Side-chain swaps in a minibinder against bacterial flavodoxin

The surface of flavodoxin covered by the binder was built mostly from loops, with exposed aromatic side chains and a methionine lying among acidic residues. The binder, a helical protein of 77 residues, met it mainly through helices 1 and 3. All structures and effects on binding described here are a prediction model's best guesses, and none was measured.

Target sequence: MDKVGIFYGSTTGDTETIAMSLASQLKNYDVDVYNVNSAAKEDVEAYDNLILASSTWGLGELQSDWIDFIEELKEVDLKNKKIALVGTGDQDMYADTFVDAIGIIYEELKASEAEFVGHYPSDTYDFSDSRALVDEKLIGLAIDNTNQSDLTETRIEEWCQGLF

Starting binder: MTPKELLDKLALIQDRISREAVHRPNGAGLEPLARELLAGYAGELTPEEAAELMEVLEIQIARYKRHQAEKRREAAQ

Predicted starting complex, target first:
């Protein structure tokens, strides 16, 4: 069974809950879940399929534990790895910076040889701007449990189908 | 407080404000709520740190209110 490593950064617990839901949806994989505050680059090296999950707060800032962890990731040889991104946030309160954290992660890692997978349609969201928009699609899955919690289960199910 | 610890406190306050905003049409009362939440950290934050966080929160609340007004304008068309 192929392996997936989920690496999440969470201050309030919402992103951790989403990471656990993703792990339960990926039934055809051997899934391990790490909090980035206690993970190391060597943990990332063990997986060819990666899910990187982060909340966005403030003025489009990266979650605090991700600030340190992203620098370790830049030292990993990401050739032949697939990276899928998941962002959590509040598209009404932070409409101009919705899920910017995964846009930041993408920008920091896009020069790597990794394959980014799991772009998701933006048309069911109601935000004004995001660093995660590339060619009118989100570069990863966006979850908004504050304003659209009723869509979370369906979004996770759809996104996980054929992800890797 | 370290910058990382300050960002964590900001995120906790922002999360609480965000959850409350769902119940407050047009963002009513979010600034007083932000001040109340910051006051809860009075023993941990210097006055300068509290002022910095309040300034960030005021910017975010103003953006939220602007976005809500725009959504209402678009819905009326």
């Amino acid at each position: 069974m192929d392996k997936v490593g989920i690496f999440y950064g969470s201050t309030t617990g919402d992103t951790e809950t989403i990471a656990m839901s993703l792990a339960s949806q990926l039934k055809n994989y051997d899934v391990d879940v790490y909090n980035v505050n206690s993970a190391a680059k060597e943990d990332v090296e063990a997986y060819d399929n990666l899910i990187l999950a982060s909340s966005t707060w403030g003025l489009g800032e990266l979650q605090s534990d991700w600030i340190d962890f992203i620098e370790e990731l830049k030292e990993v040889d990401l050739k032949n790895k697939k990276i899928a991104l998941v962002g959590t946030g509040d598209q009404d309160m932070y409409a101009d910076t919705f899920v910017d954290a995964i846009g930041i992660i993408y920008e920091e890692l896009k020069a790597s040889e990794a394959e980014f997978v799991g772009h998701y349609p933006s048309d069911t969201y109601d935000f004004s701007d995001s660093r995660a928009l590339v060619d009118e699609k989100l570069i990863g899955l966006a979850i908004d449990n504050t304003n659209q919690s009723d869509l979370t289960e369906t979004r996770i199910e759809e996104w996980c189908q054929g992800l890797f | 407080m370290t910058p990382k610890e300050l960002l964590d406190k900001l995120a906790l306050i922002q999360d609480r404000i965000s959850r409350e905003a769902v119940h407050r049409p047009n963002g009513a009362g979010l600034e007083p709520l932000a001040r109340e939440l910051l006051a809860g950290y009075a023993g941990e934050l210097t006055p300068e740190e509290a002022a910095e966080l309040m300034e960030v929160l005021e910017i975010q609340i103003a953006r939220y209110k602007r976005h809500q007004a725009e959504k209402r304008r678009e819905a009326a068309q």

Every swap was made in the binder, and the residues it contacted belonged to the target. Each step was compared with the working design, the best found up to that point.

Step 1. P3E+P32E+H67R replaced two prolines lying outside the interface and a helix 3 histidine that rested against target D92 and A95 and hydrogen-bonded to S128. The predicted effect was strongly negative. The model could not place the variant with confidence, so no single swap could be blamed, and the starting binder remained the working design.

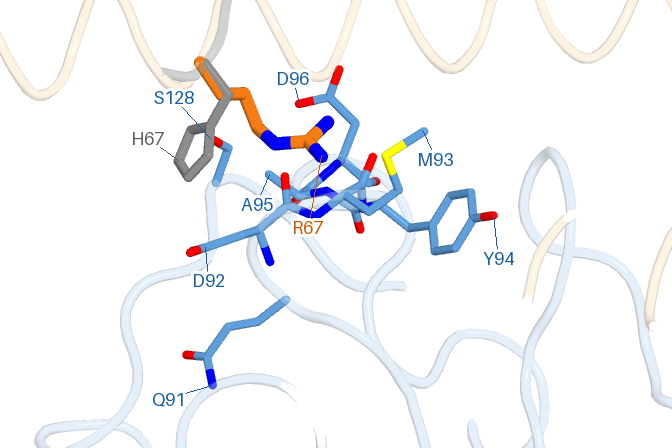
H67R overlaid on the earlier pose near target D92, A95 and S128, with the old side chain gray, the new one orange and target residues blue. Throughout, dashed lines are the polar contacts of just the one model drawn; a bond that most other predictions lack is treated as absent in the text.

Step 2. In D8N+A21N+R66K, the aspartate had touched target T11 and hydrogen-bonded to S64, the alanine had grazed M93, and the arginine had no lasting partner. The modelled interaction got much stronger, and this became the working design. N8 only brushed its neighbours, N21 settled against target M93, and K66 stayed free. Binder L7 gained contact with target W57 and S64, and binder L10 with G58. Helix 1 may have seated better, though no swap was isolated.

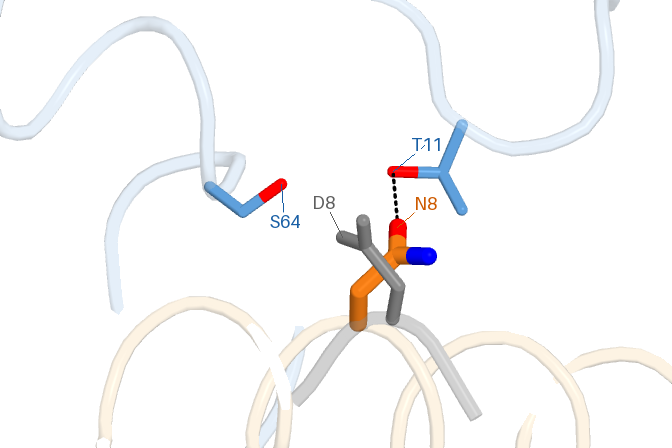
D8N beside target T11 and S64.

Step 3. Q14N+R19K+N21D altered three helix 1 positions. Q14 had lain against target W57, G58 and Y94, hydrogen-bonding to the G58 backbone and, through its own backbone, to Y94; R19 was free, and N21 touched M93. Predicted affinity was far lower. N14 still bonded to target Y94 but lost G58, and D21 left M93. A new salt bridge from K19 to target D14 did not compensate. Asparagine was perhaps too short to span the site.

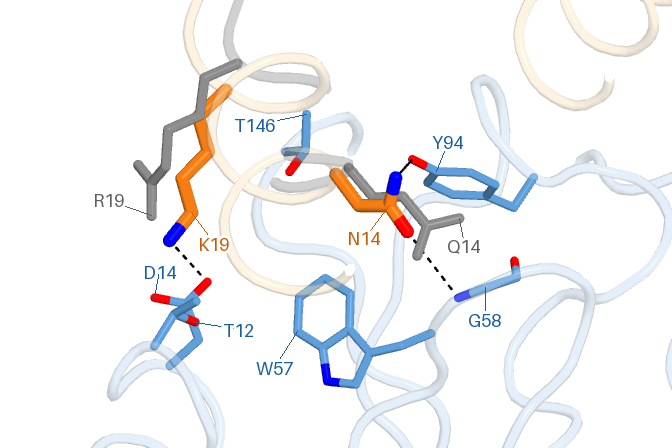
Q14N and R19K with target D14, W57, G58 and Y94.

Step 4. L7Q+D15V+V22Y changed the leucine against target W57 and S64, the aspartate against T12 and W57, and a valine just reaching T146. By the model, the variant was far less likely to bind. It had no reliable placement, leaving no contacts from which to read a cause.

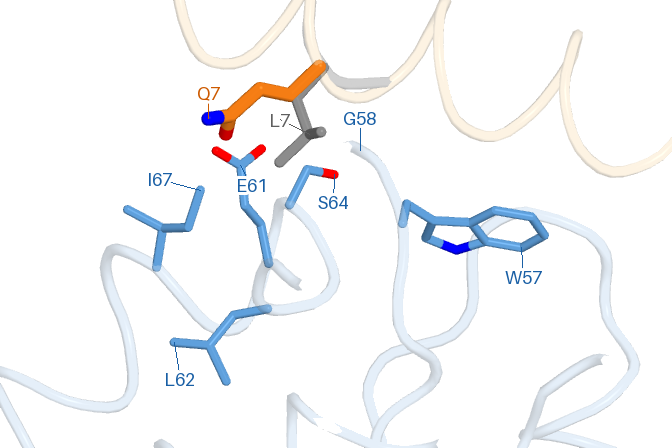
L7Q overlaid on the earlier pose near target W57, E61 and S64.

Step 5. L7Q+D15Y+R19A revisited the two residues flanking target W57 and removed an uninvolved arginine. It scored about level with the working design in the model and was not kept. Q7 gave up target W57 but hydrogen-bonded to E61, while Y15 retained T12 and W57. The polar bond may have offset the lost packing, and L7Q alone seemed an unlikely explanation for step 4.

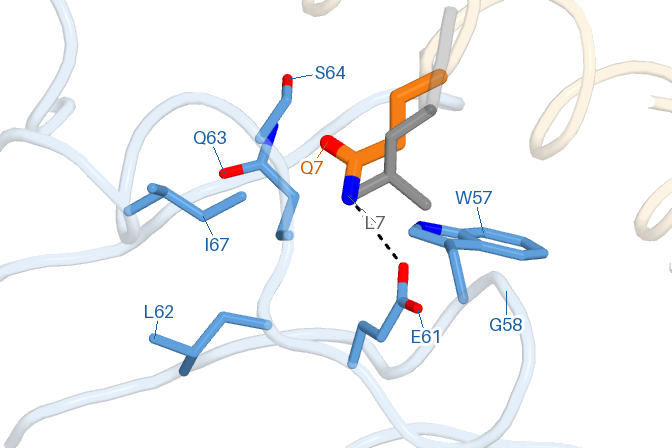
L7Q among target W57, E61 and S64.

Step 6. D15F+Q60T+R63I replaced the same aspartate and two helix 3 residues: Q60, which bonded to the target G58 backbone and touched L59 and Y94, and R63, which lay against D96. The modelled interaction got much weaker. F15 and I63 kept the old partners, but T60 retained only target Y94. Possible costs included that loss, two β-branched residues in a helix, and removal of a positive charge beside an aspartate.

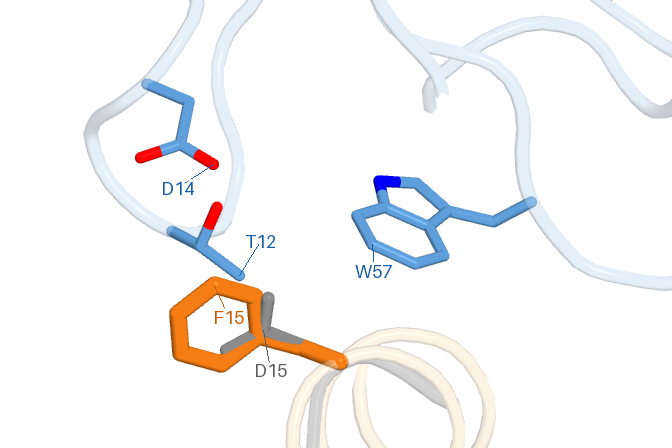
D15F next to target T12, D14 and W57.

Step 7. L7R+Q14N+V56P changed two residues touching target W57 and a helix 3 valine resting on L59. Predicted affinity fell steeply, and no dependable complex emerged. Proline, which lacks a backbone amide hydrogen, could have disturbed the helix, although either other swap might have contributed.

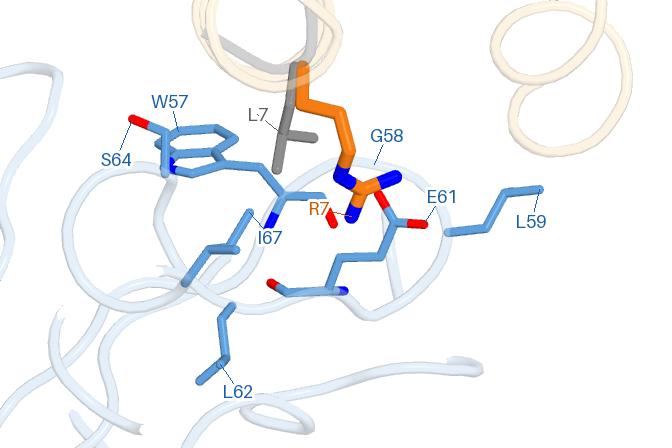
L7R overlaid on the earlier pose near target W57, E61 and S64.

Step 8. V22I enlarged a residue that only grazed target T146. The predicted effect was about neutral, and the valine stayed. Isoleucine brushed target T146 and N147, presumably too lightly for an extra carbon to matter.

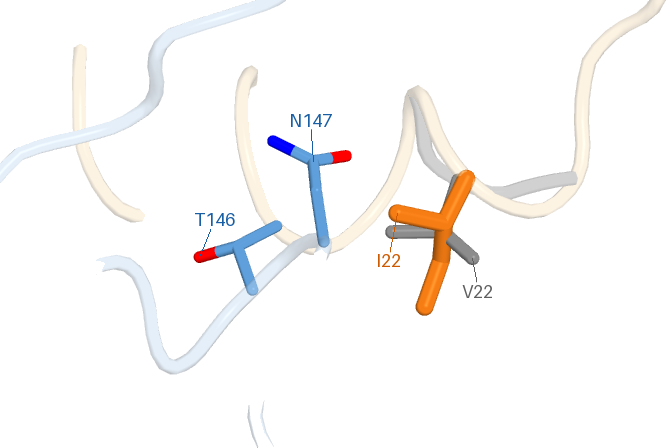
V22I beside target T146 and N147.

Step 9. A11Q+S18F+Q68R replaced an alanine against target T11 and W57, a serine hydrogen-bonded to D90, and a glutamine bonded to D92. In the model it scored below the working design, despite several new contacts. Q11 bonded to target T11 and S64, F18 traded D90 for W57, M93 and Y94, and R68 formed a salt bridge with D92. However, binder L7 lost target W57 and binder L10 lost G58, suggesting that the added bulk displaced helix 1.

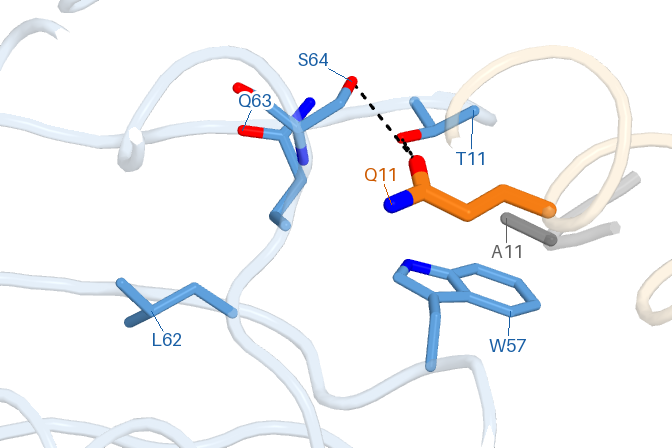
A11Q among target T11, W57 and S64.

Step 10. Q60H changed only the glutamine that bonded to the target G58 backbone and lay against L59 and Y94. Predicted affinity was higher, and the swap entered the working design. Histidine kept the same partners. Binder V56 gained contact with target G58, while binder Q14 and H67 lost some packing. These small shifts did not clearly explain the gain.

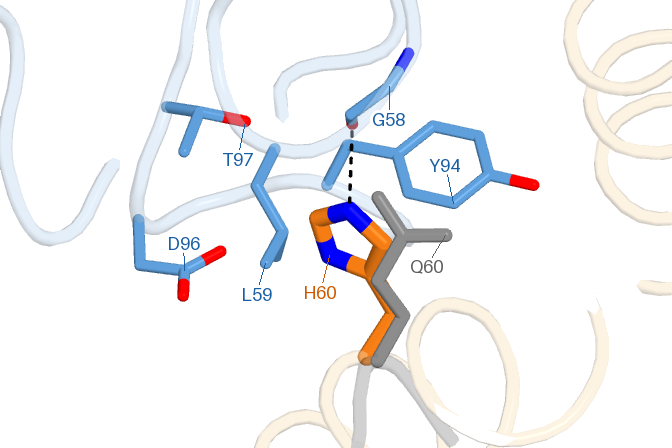
Q60H with target G58, L59 and Y94.

Step 11. N8D+N21A+H60Q restored three starting residues, replacing those that brushed target T11 and S64, touched M93, and bonded to G58. The predicted effect was strongly negative, with no trustworthy binding position. The variant differed from the start only by R66K, so that swap alone probably did not account for step 2.

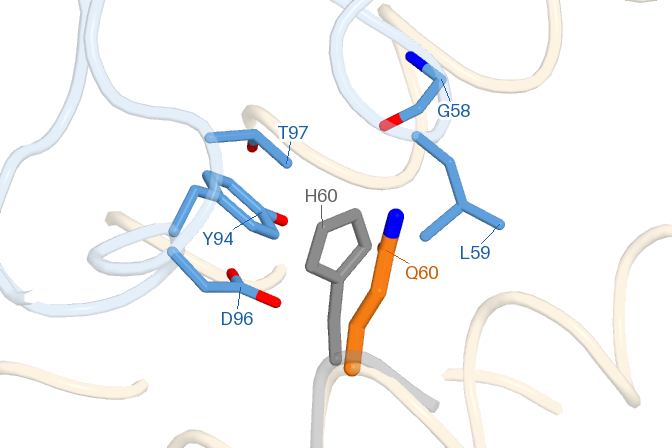
H60Q overlaid on the earlier pose near target G58, L59 and Y94.

Step 12. K4Q+A11H+L30W changed a lysine that touched target S64 and formed a salt bridge with D68, the alanine against T11 and W57, and a helix 2 leucine on M93. The variant scored far below the working design in the model. Q4 lost the salt bridge, H11 kept only W57, and W30 stayed on M93. As in step 9, binder L7 and L10 lost target W57 and G58, again suggesting crowding at binder position 11.

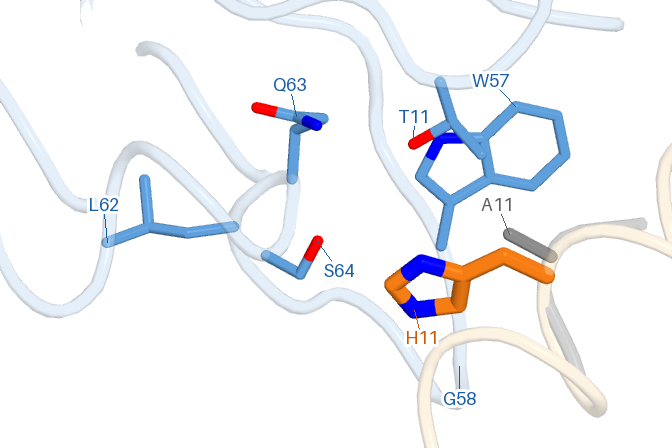
A11H among target T11, W57 and S64.

Step 13. Q14Y+Y64F+Q68R replaced the glutamine bridging target G58 and Y94, a tyrosine against D92 and M93, and a glutamine grazing D92. By the model, binding became far less likely, and the binder's position was uncertain. A tyrosine ring may not have fitted where Q14 sat, but the swaps could not be separated.

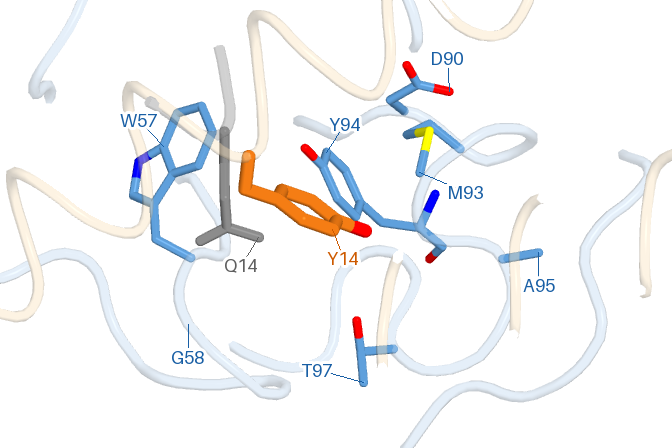
Q14Y overlaid on the earlier pose near target W57, G58 and Y94.

Step 14. N8D+N21A+H67R changed the asparagines near target S64 and M93, together with the histidine bonded to S128. The modelled interaction got stronger, and all three swaps were carried forward. D8 regained its bond to target S64, while A21 only grazed M93. R67 formed salt bridges with target D92 and D126, touched A95, and hydrogen-bonded to S128 and the D126 backbone. A long cationic side chain suited this acidic patch and was the likeliest contributor, although it had not rescued the step 1 combination.

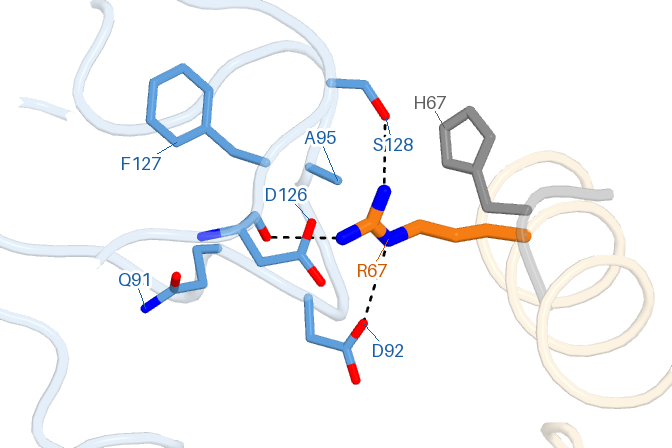
H67R with target D92, A95, D126 and S128.

Step 15. L7D+Q14T+R63E altered the leucine and glutamine against target W57 and an arginine now salt-bridged to D96. Predicted affinity was much lower, and the model found no convincing complex. The new carboxylates would plausibly have been repelled by target E61 and D96, and threonine lacked glutamine's reach.

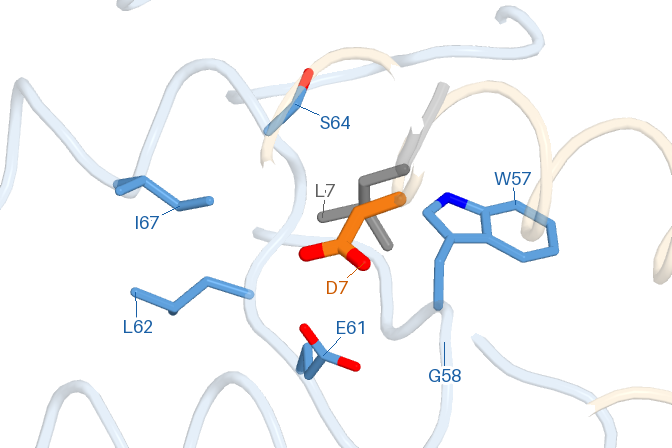
L7D overlaid on the earlier pose near target W57, E61 and S64.

Step 16. L12R+Q14N+Y64L replaced a leucine skimming target T11 and T12, the glutamine between G58 and Y94, and the tyrosine on D92 and M93. The predicted effect was large and negative, and the variant could not be placed reliably. This matched every earlier variant lacking binder Q14, though each carried other swaps too.

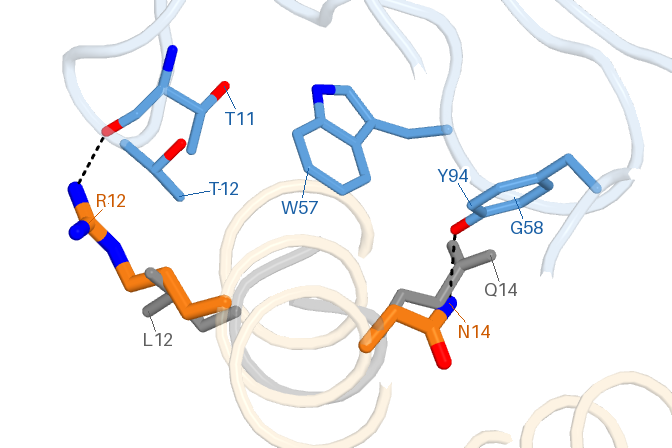
Q14N and L12R with target T11, T12, W57, G58 and Y94.

Step 17. H60A removed the ring that bonded to the target G58 backbone and touched L59 and Y94. Predicted affinity was essentially unchanged, and histidine was retained. Alanine kept only target Y94. The hydrogen bond therefore seemed dispensable here, perhaps because binder R67 now helped to anchor helix 3.

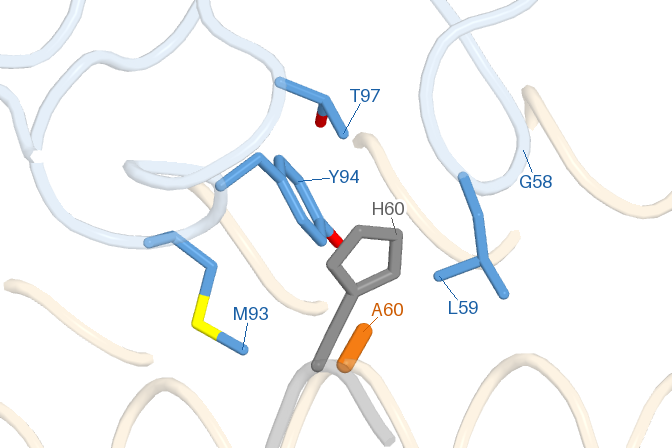
H60A near target G58, L59 and Y94.

The best design overall came from step 14. It differed from the start by Q60H+R66K+H67R, scored far above it in the model, and had a confidently predicted interface.

Final binder: MTPKELLDKLALIQDRISREAVHRPNGAGLEPLARELLAGYAGELTPEEAAELMEVLEIHIARYKKRQAEKRREAAQ

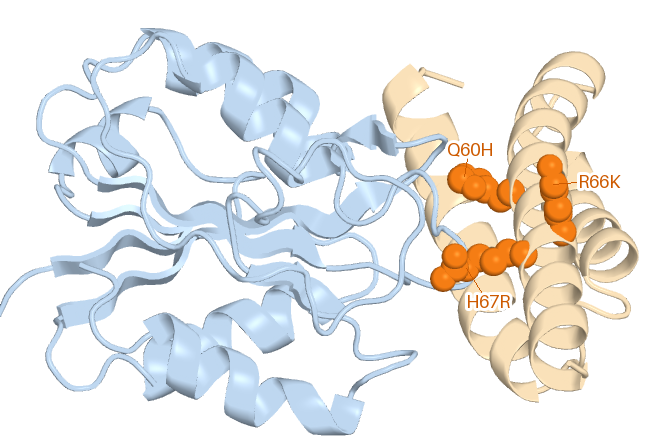
The final complex, with the target pale blue, the binder pale orange and side chains differing from the start as orange spheres.

The predictions favored a helix 1 seated closely against target W57, G58 and Y94, with binder L7 and L10 supplying hydrophobic contact, a small residue at position 11, and glutamine at 14 reaching the target backbone. Binder S18 bonded to target D90, while binder I17, L30, I61 and Y64 surrounded M93. The acidic rim suited positive side chains: binder K4 at target D68, R63 at D96, and R67 and K71 at D92 and D126. At binder position 60, histidine was preferred to glutamine, though alanine did about as well in the final background. Position 22 accepted valine or isoleucine, and one combination tolerated glutamine at 7 with tyrosine at 15. The predictions argued against bulk at binder position 11, replacement of Q14, charge at 7, proline at 56 and loss of the positive charge at 4 or 63, although each of these warnings rested on swaps made in combination.